# Nanobody swaps against a Caulobacteraceae Hpt domain

The nanobody covered a helical surface of an Hpt domain-containing protein from Caulobacteraceae, where hydrophobic side chains lay beside arginines, a histidine and a serine. All structures and outcomes here were computed, not measured.

Target sequence: MSTDPLAALKRRFLDRCREDHDRLTAGLAGEELDRLVHRLAGIAGSFGFVELGETAARIDMARSEGVMPSRGDLEALSRALEALRDPDRSGAR

Starting nanobody: QVQLQESGGGLVQAGGSLRLSCAASGSDDILVRSTWYRQAPGKQREWVATMNVGGPTKYASSVEGRFTLSRDNAKNTVYLQMNSLKPEDTAVYYCNLQTIDDEYWGQGTQVTVSS

Predicted starting complex, target first:
């Protein structure tokens, strides 16, 4: 019986990440992208997704300084979110 | 309708203690991350302490050993216990609370430590 509050919260996080990846793939940009990366920078590390959080933080910092995020960071963000859709790689099972 | 309630600031003598409180009233969402920042006049905002739902609490080196961050899950409230206060701790302290979907900032509470 999966009543662990942390596990339930992690599943909610992963569900939101799936939505985030869908939106990114569909061309999310501007302020909505800013909000997405800011949220990930803030909480991804809490669930053990340190690389995702750090990648989001670099993008977040660039945007807050008025600088274009690197294409490499944006591609890394997309790959990290895509990887979390696989239950074996996210720990959702 | 979520309201972030900060309290516990004030004037205290050096060596004294204060306990800051931060609560997100009107929300049933679970806090994923709770962070305190502070800003002294003319200085940049400084990170103080962070508590994550799934990991260890972390502190800035300037406050480690003196400040303790804790949480009362039943009240959805985060506390910053500040002991052995120094004049250099004088600042406006800001609470930041994050859930899966939302982020909340407090309005700030003044802490003044007199020598």
């Amino acid at each position: 019986m999966s009543t662990d509050p942390l596990a339930a919260l992690k599943r909610r996080f992963l569900d939101r990440c799936r939505e985030d990846h869908d939106r990114l793939t569909a061309g999310l940009a501007g302020e909505e992208l800013d909000r997405l990366v800011h949220r990930l920078a803030g909480i991804a590390g809490s669930f053990g997704f340190v690389e995702l959080g750090e990648t989001a933080a670099r993008i977040d910092m660039a945007r807050s300084e008025g600088v274009m995020p690197s294409r490499g960071d944006l591609e890394a963000l997309s790959r990290a979110l895509e990887a979390l859709r696989d239950p074996d790689r996210s720990g959702a099972r | 309708q979520v309201q972030l309630q900060e309290s516990g600031g004030g004037l205290v003598q050096a060596g004294g203690s204060l306990r800051l409180s931060c609560a997100a009233s009107g929300s049933d969402d679970i806090l994923v991350r709770s962070t305190w920042y502070r800003q002294a006049p003319g200085k940049q905002r400084e990170w103080v302490a962070t508590m994550n739902v799934g990991g260890p609490t972390k502190y800035a080196s300037s406050v480690e050993g003196r400040f303790t961050l804790s949480r009362d899950n039943a009240k959805n409230t985060v506390y910053l216990q500040m002991n052995s206060l120094k004049p250099e701790d004088t600042a406006v302290y800001y609470c930041n609370l994050q859930t899966i979907d939302d982020e909340y900032w407090g309005q700030g509470t003044q802490v003044t430590v007199s020598s």

Numbering runs sequentially along each chain, without an antibody scheme. On the target, L6, L9, F13, I43 and F47 formed the hydrophobic patch, with R12, R16, H38, R39, A41, G42 and S46 nearby. Every swap was in the binder, and each variant was built from and compared with the reference, the best design so far.

## D101Y

The predicted affinity for D101Y was compromised. In CDR3, D101 had formed a salt bridge with target R16, whereas tyrosine only grazed R12, R16 and R39. Binder I100 also lost target F47. A neutral ring probably could not replace a negative charge among these arginines.

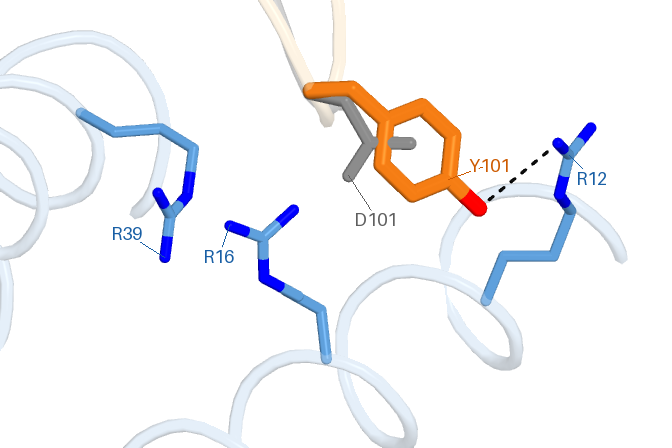
D101Y near target R12, R16 and R39, with the old side chain gray, the new one orange and target residues blue. In every panel, a dashed line is a polar contact in that particular model; the discussion ignores those that don't recur across predictions.

## G54P and T99R

The binder bearing G54P and T99R was predicted to fall far below the reference. G54 in CDR2 had brushed target L6 and S46, and T99 in CDR3 had brushed I43. The variant could not be placed reliably. Proline's rigidity or arginine's bulk and charge could have been responsible.

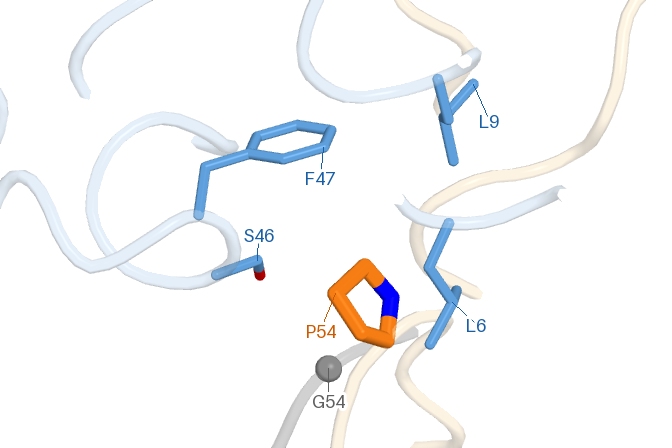
G54P with target L6, L9, S46 and F47.

## V53M and G54A

The computed verdict on V53M with G54A was much weaker binding. In CDR2, methionine lay against target L6 and L9 as valine had, and alanine matched glycine's faint contact with L6 and S46. These contacts did not explain the drop.

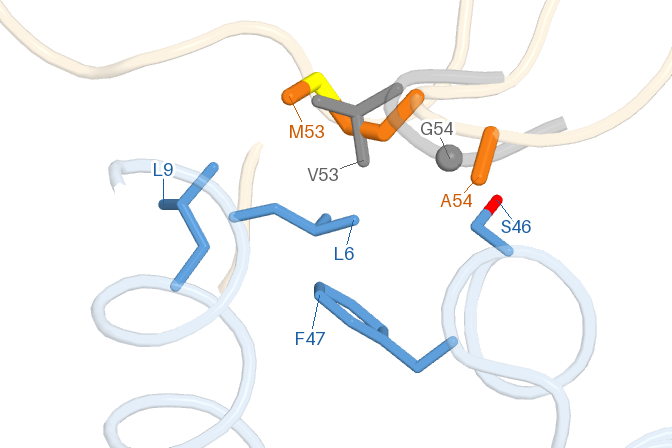
V53M and G54A with target L6, L9, S46 and F47.

## N52Y and I100R

Predicted affinity for N52Y with I100R fell sharply. N52 in CDR2 had hydrogen-bonded to target S46, while I100 in CDR3 had nestled against L9, R12, F13 and F47. No dependable binding mode emerged. Tyrosine may have crowded the serine, or arginine may have suited the greasy, positively bordered patch poorly.

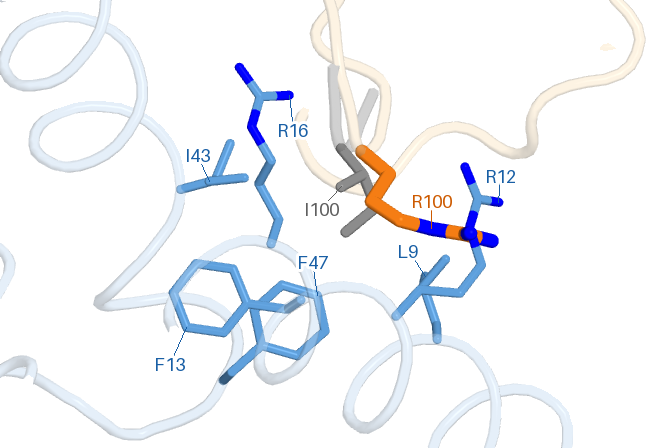
I100R, laid onto the reference pose, with target L9, R12, F13 and F47.

## I100A

The binder bearing I100A greatly underperformed the reference in the prediction. Cutting the side chain to a methyl group left no trustworthy model of the complex. This suggested that isoleucine's reach to target L9, R12, F13 and F47 anchored the interface.

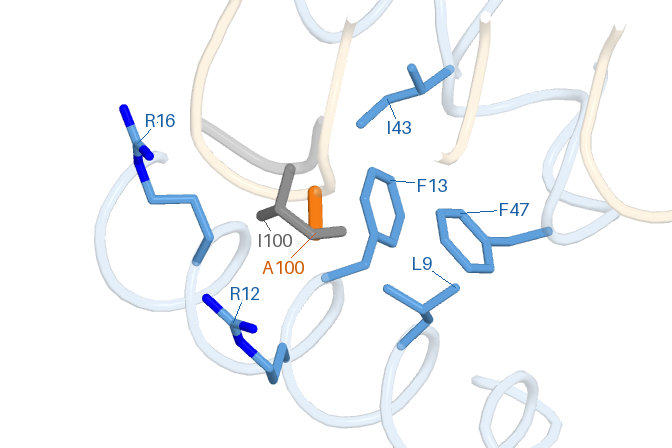
I100A with target L9, R12, F13 and F47.

## R33L

With R33L, modelled binding held steady, and the reference stayed. R33 in CDR1 had hydrogen-bonded to the backbone of target G42, while leucine only skimmed G42 and S46. That bond apparently added little on balance.

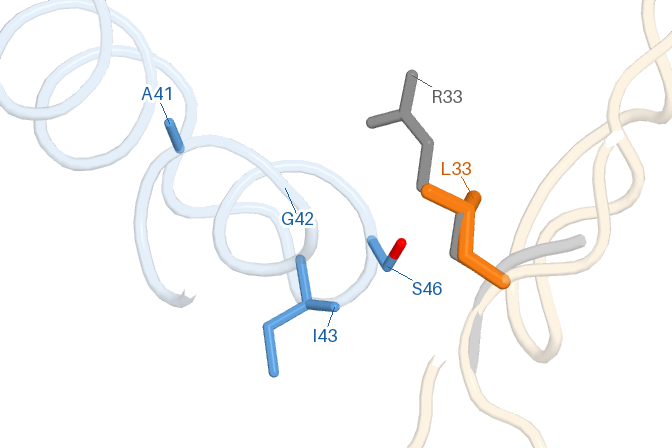
R33L with target A41, G42, I43 and S46.

## R33S and D101L

Expected affinity for R33S with D101L was severely compromised. The swaps removed the side chains that bonded to target G42 and R16, and the binder's placement became uncertain. The earlier single swaps made the lost salt bridge the likelier cause, though neither new residue was tested alone.

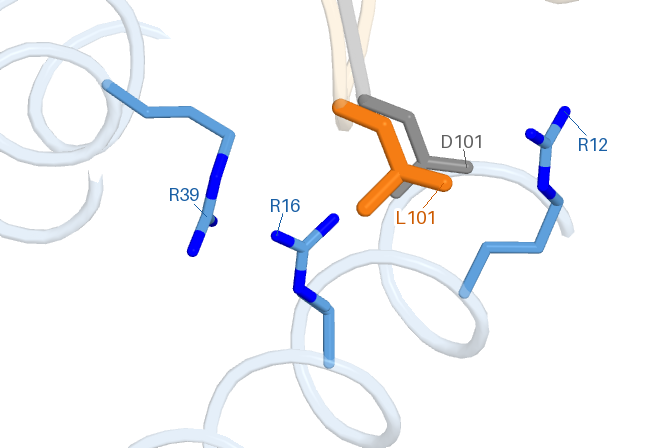
D101L, laid onto the reference pose, with target R12, R16 and R39.

## V32L and G54P

The binder bearing V32L and G54P was modelled as far weaker than the reference. V32 in CDR1 had rested on target L9, I43 and F47, and the variant found no convincing orientation. Leucine may have overfilled that space, or proline may have distorted CDR2.

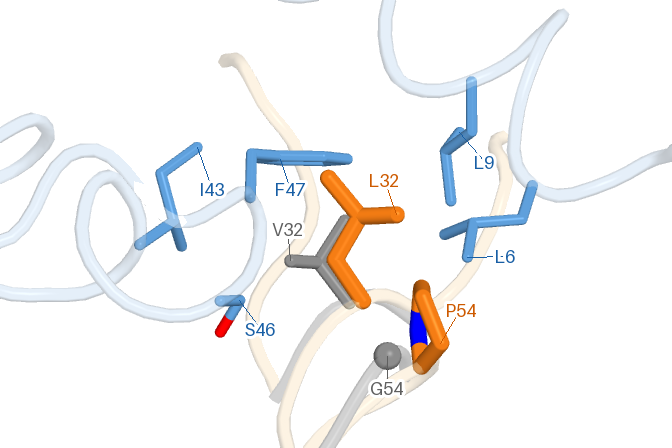
V32L and G54P, laid onto the reference pose, with target L6, L9, I43, S46 and F47.

## Q98W

The predicted verdict on Q98W was improved binding. In CDR3, glutamine had lain against target G42 and I43. Tryptophan kept both and extended to H38 and R39. Glycine leaves a helix surface open, which probably let the broad ring settle there. This variant became the reference.

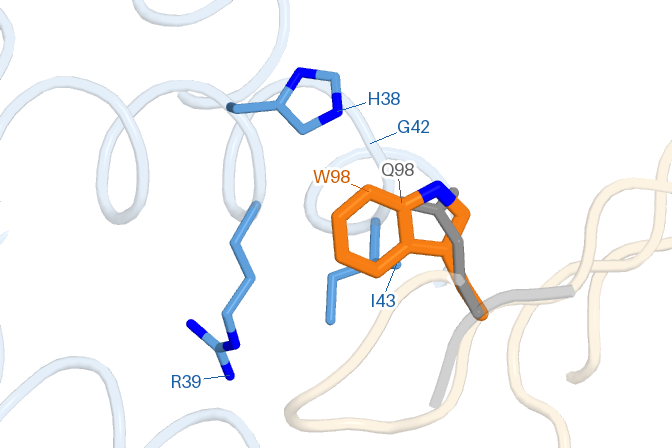
Q98W with target H38, R39, G42 and I43.

## V53I and D101P

Computed affinity for V53I with D101P declined. Isoleucine kept valine's contact with target L9 but lost L6. Proline gave up the R16 salt bridge and only grazed R16 and R39. Either loss could have mattered.

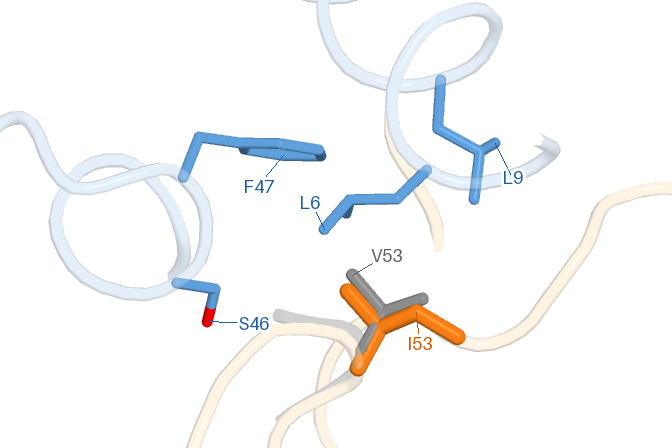
V53I with target L6, L9, S46 and F47.

## R33Y and N52S

The binder bearing R33Y and N52S lagged far behind the reference in predicted binding. Tyrosine merely brushed target G42, I43 and S46, and the shorter serine hardly reached S46, so both original hydrogen bonds disappeared. Binder V32 regained contact with target L9, which the reference had lacked. Since R33L had been tolerated, N52S was a suspect, but tyrosine's bulk could not be excluded.

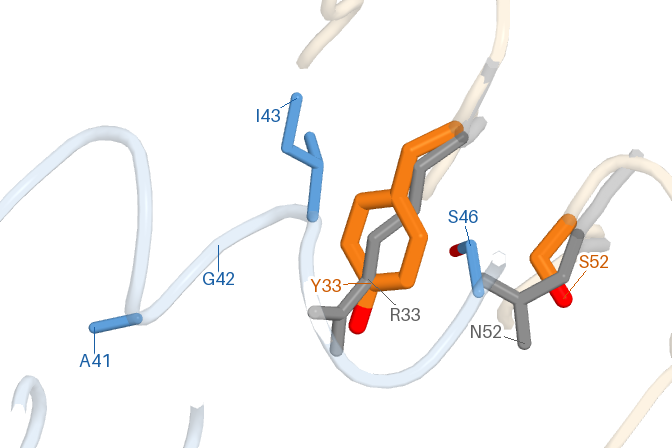
R33Y and N52S with target A41, G42, I43 and S46.

## V32F

With V32F, modelled binding worsened greatly. Phenylalanine added target L9 and S46 to valine's contacts with I43 and F47. However, binder N52 lost its hydrogen bond and packing with S46, which bonded to binder R33 instead. The ring seemed to gain contact by disturbing its neighbours.

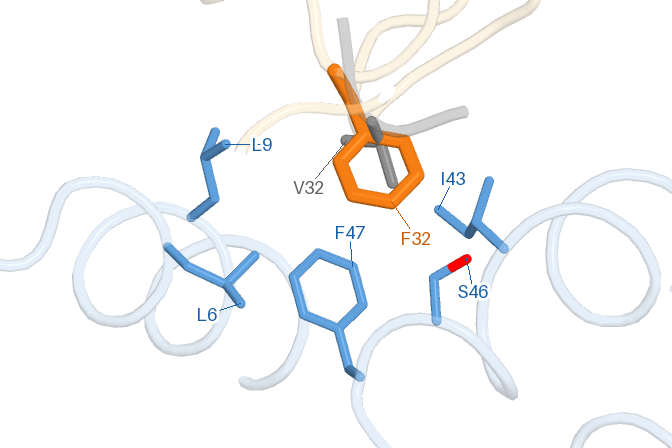
V32F with target L6, L9, I43, S46 and F47.

## D28I and I30V

Predicted affinity for D28I with I30V improved. In CDR1, position 28 made no lasting target contact before or after, and valine sat against target L9 as isoleucine had. The contacts did not account for the gain, and neither swap could be credited alone. Both joined Q98W in the new reference.

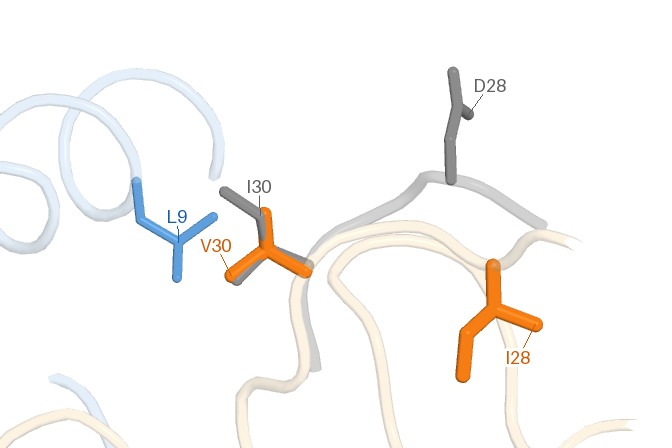
D28I and I30V with target L9.

## V32Y and I100A

The binder bearing V32Y and I100A was predicted to be far poorer than the reference. Valine had contacted target I43 and F47, and isoleucine L9, R12, F13 and F47. The variant could not be positioned with confidence, echoing I100A alone, and tyrosine evidently did not compensate.

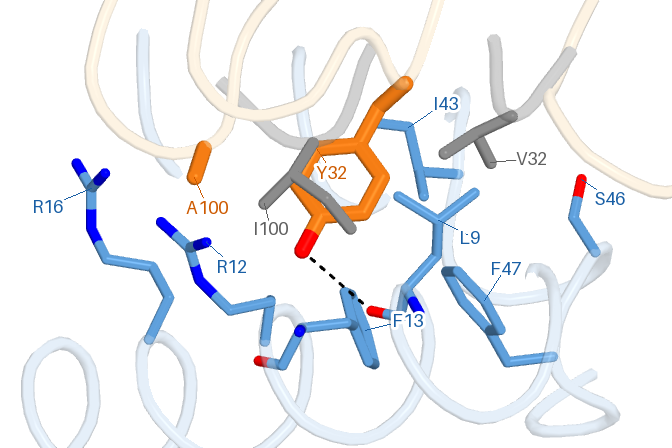
V32Y and I100A with target L9, R12, F13, I43, S46 and F47.

## V53L and D101W

The computed verdict on V53L with D101W was a large loss of binding. In this reference, V53 contacted target L6 and F47, but leucine retained only L6. Tryptophan lay against R16 without a charge to pair with it, and binder I100 traded target F13 for I43. Both loops fitted differently, leaving the cause unresolved.

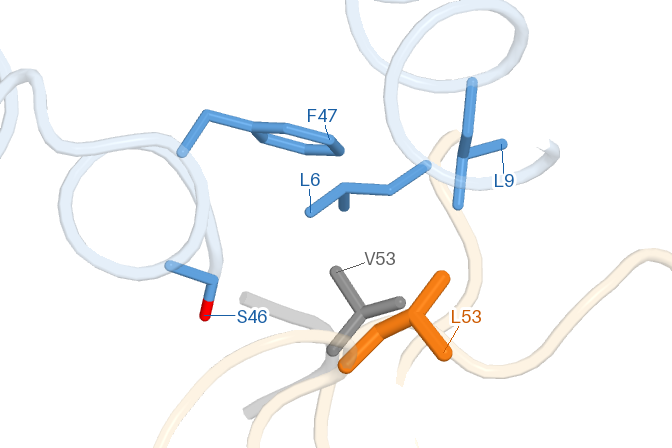
V53L with target L6, L9, S46 and F47.

## T99I

Expected affinity for T99I dropped steeply. Threonine had only brushed target I43, and isoleucine made no persistent contact. Elsewhere, binder I100 lost target L9 and F13, and binder D29 lost its salt bridge to R12, although D101 gained packing against R39. Threonine may therefore have helped to position CDR3.

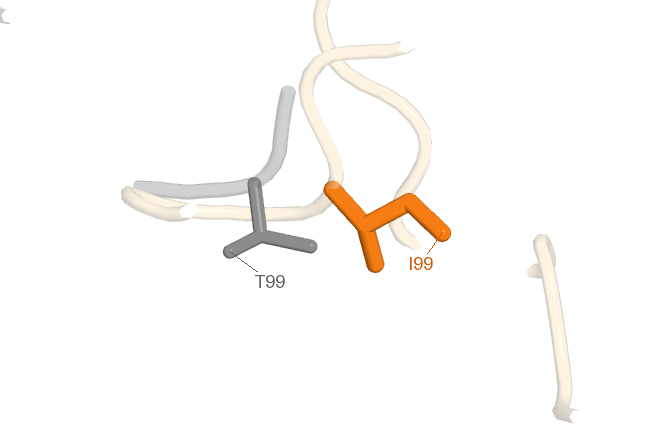
T99I, with no target residue close enough to be drawn.

## G54N

The binder bearing G54N performed like the reference in the prediction and was not carried forward. Asparagine settled against target L6, which glycine had only grazed, while binder I100 lost its packing on target R12. The changes may have offset each other, and glycine did not appear essential.

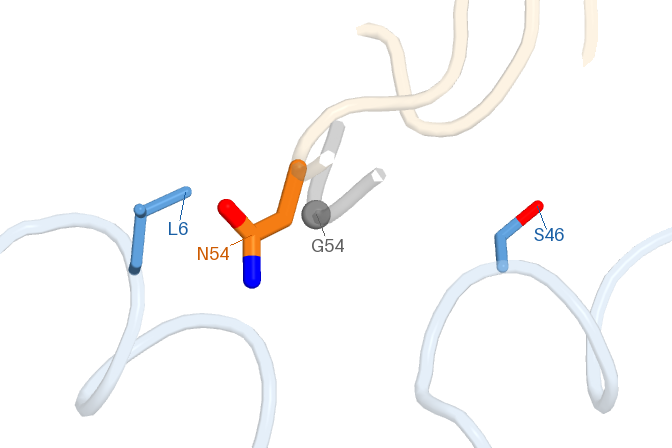
G54N with target L6 and S46.

## V32S

With V32S, predicted binding worsened. Serine kept target F47 and gained a backbone hydrogen bond with S46, but lost valine's contact with I43. A small polar residue probably covered this hydrophobic spot less well.

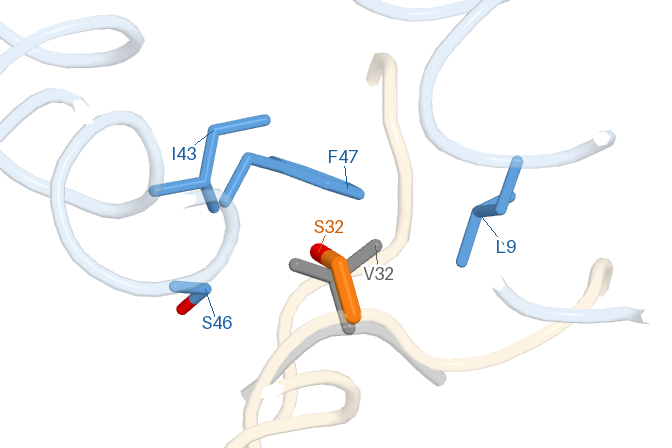
V32S with target L9, I43, S46 and F47.

## R33G and I100L

Modelled affinity for R33G with I100L was reduced. Glycine lost the bond to target G42 and only skimmed S46. Leucine preserved packing on L9, R12, F13 and F47 and added a backbone hydrogen bond with R39, which also formed a salt bridge with binder D101. These gains left the decline unexplained, though glycine may have loosened CDR1.

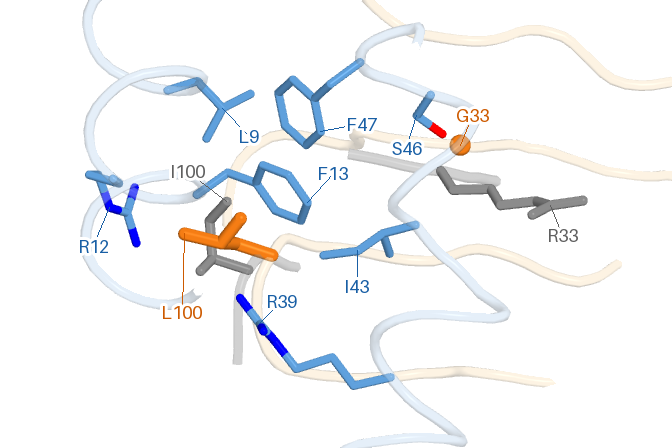
R33G and I100L with target L9, R12, F13, R39, S46 and F47.

## Final design

The best design carried D28I, I30V and Q98W. It was predicted to bind far better than the starting nanobody, with a confidently modelled interface.

Final nanobody: QVQLQESGGGLVQAGGSLRLSCAASGSIDVLVRSTWYRQAPGKQREWVATMNVGGPTKYASSVEGRFTLSRDNAKNTVYLQMNSLKPEDTAVYYCNLWTIDDEYWGQGTQVTVSS

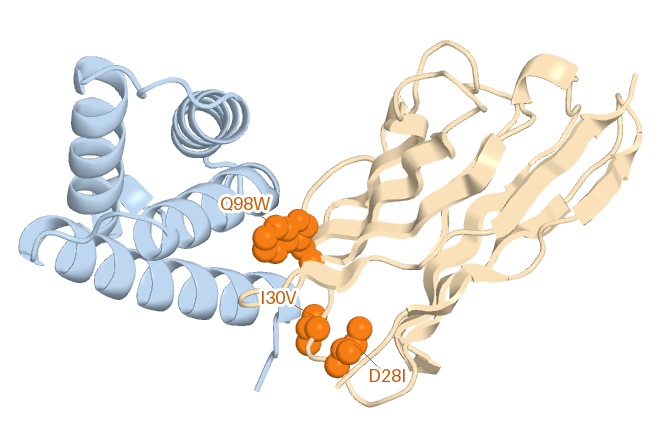
The final complex, with the target pale blue, the binder pale orange and side chains that differ from the start as orange spheres.

## What the target wants

The predictions favored close-fitting aliphatic side chains over the target's hydrophobic patch: binder I100 on L9, R12, F13 and F47, V32 on I43 and F47, and V53 on L6 and F47. They also favored a broad aromatic, W98, across target H38, R39, G42 and I43. Binder V30, against target L9, was favored together with I28.

Around this core, the preferred design paired binder D101 with target R16 and D29 with R12, and hydrogen-bonded N52 to S46 and E103 to H38. D29 and E103 were never varied, and the evidence for N52 and V53 came from double swaps. Binder positions 33 and 54 tolerated leucine and asparagine, respectively, without gain.

The predictions argued against alanine at binder position 100, an aromatic ring or serine at 32, losing the charge at 101, and isoleucine in place of T99. Extra contacts were not enough when they displaced existing ones.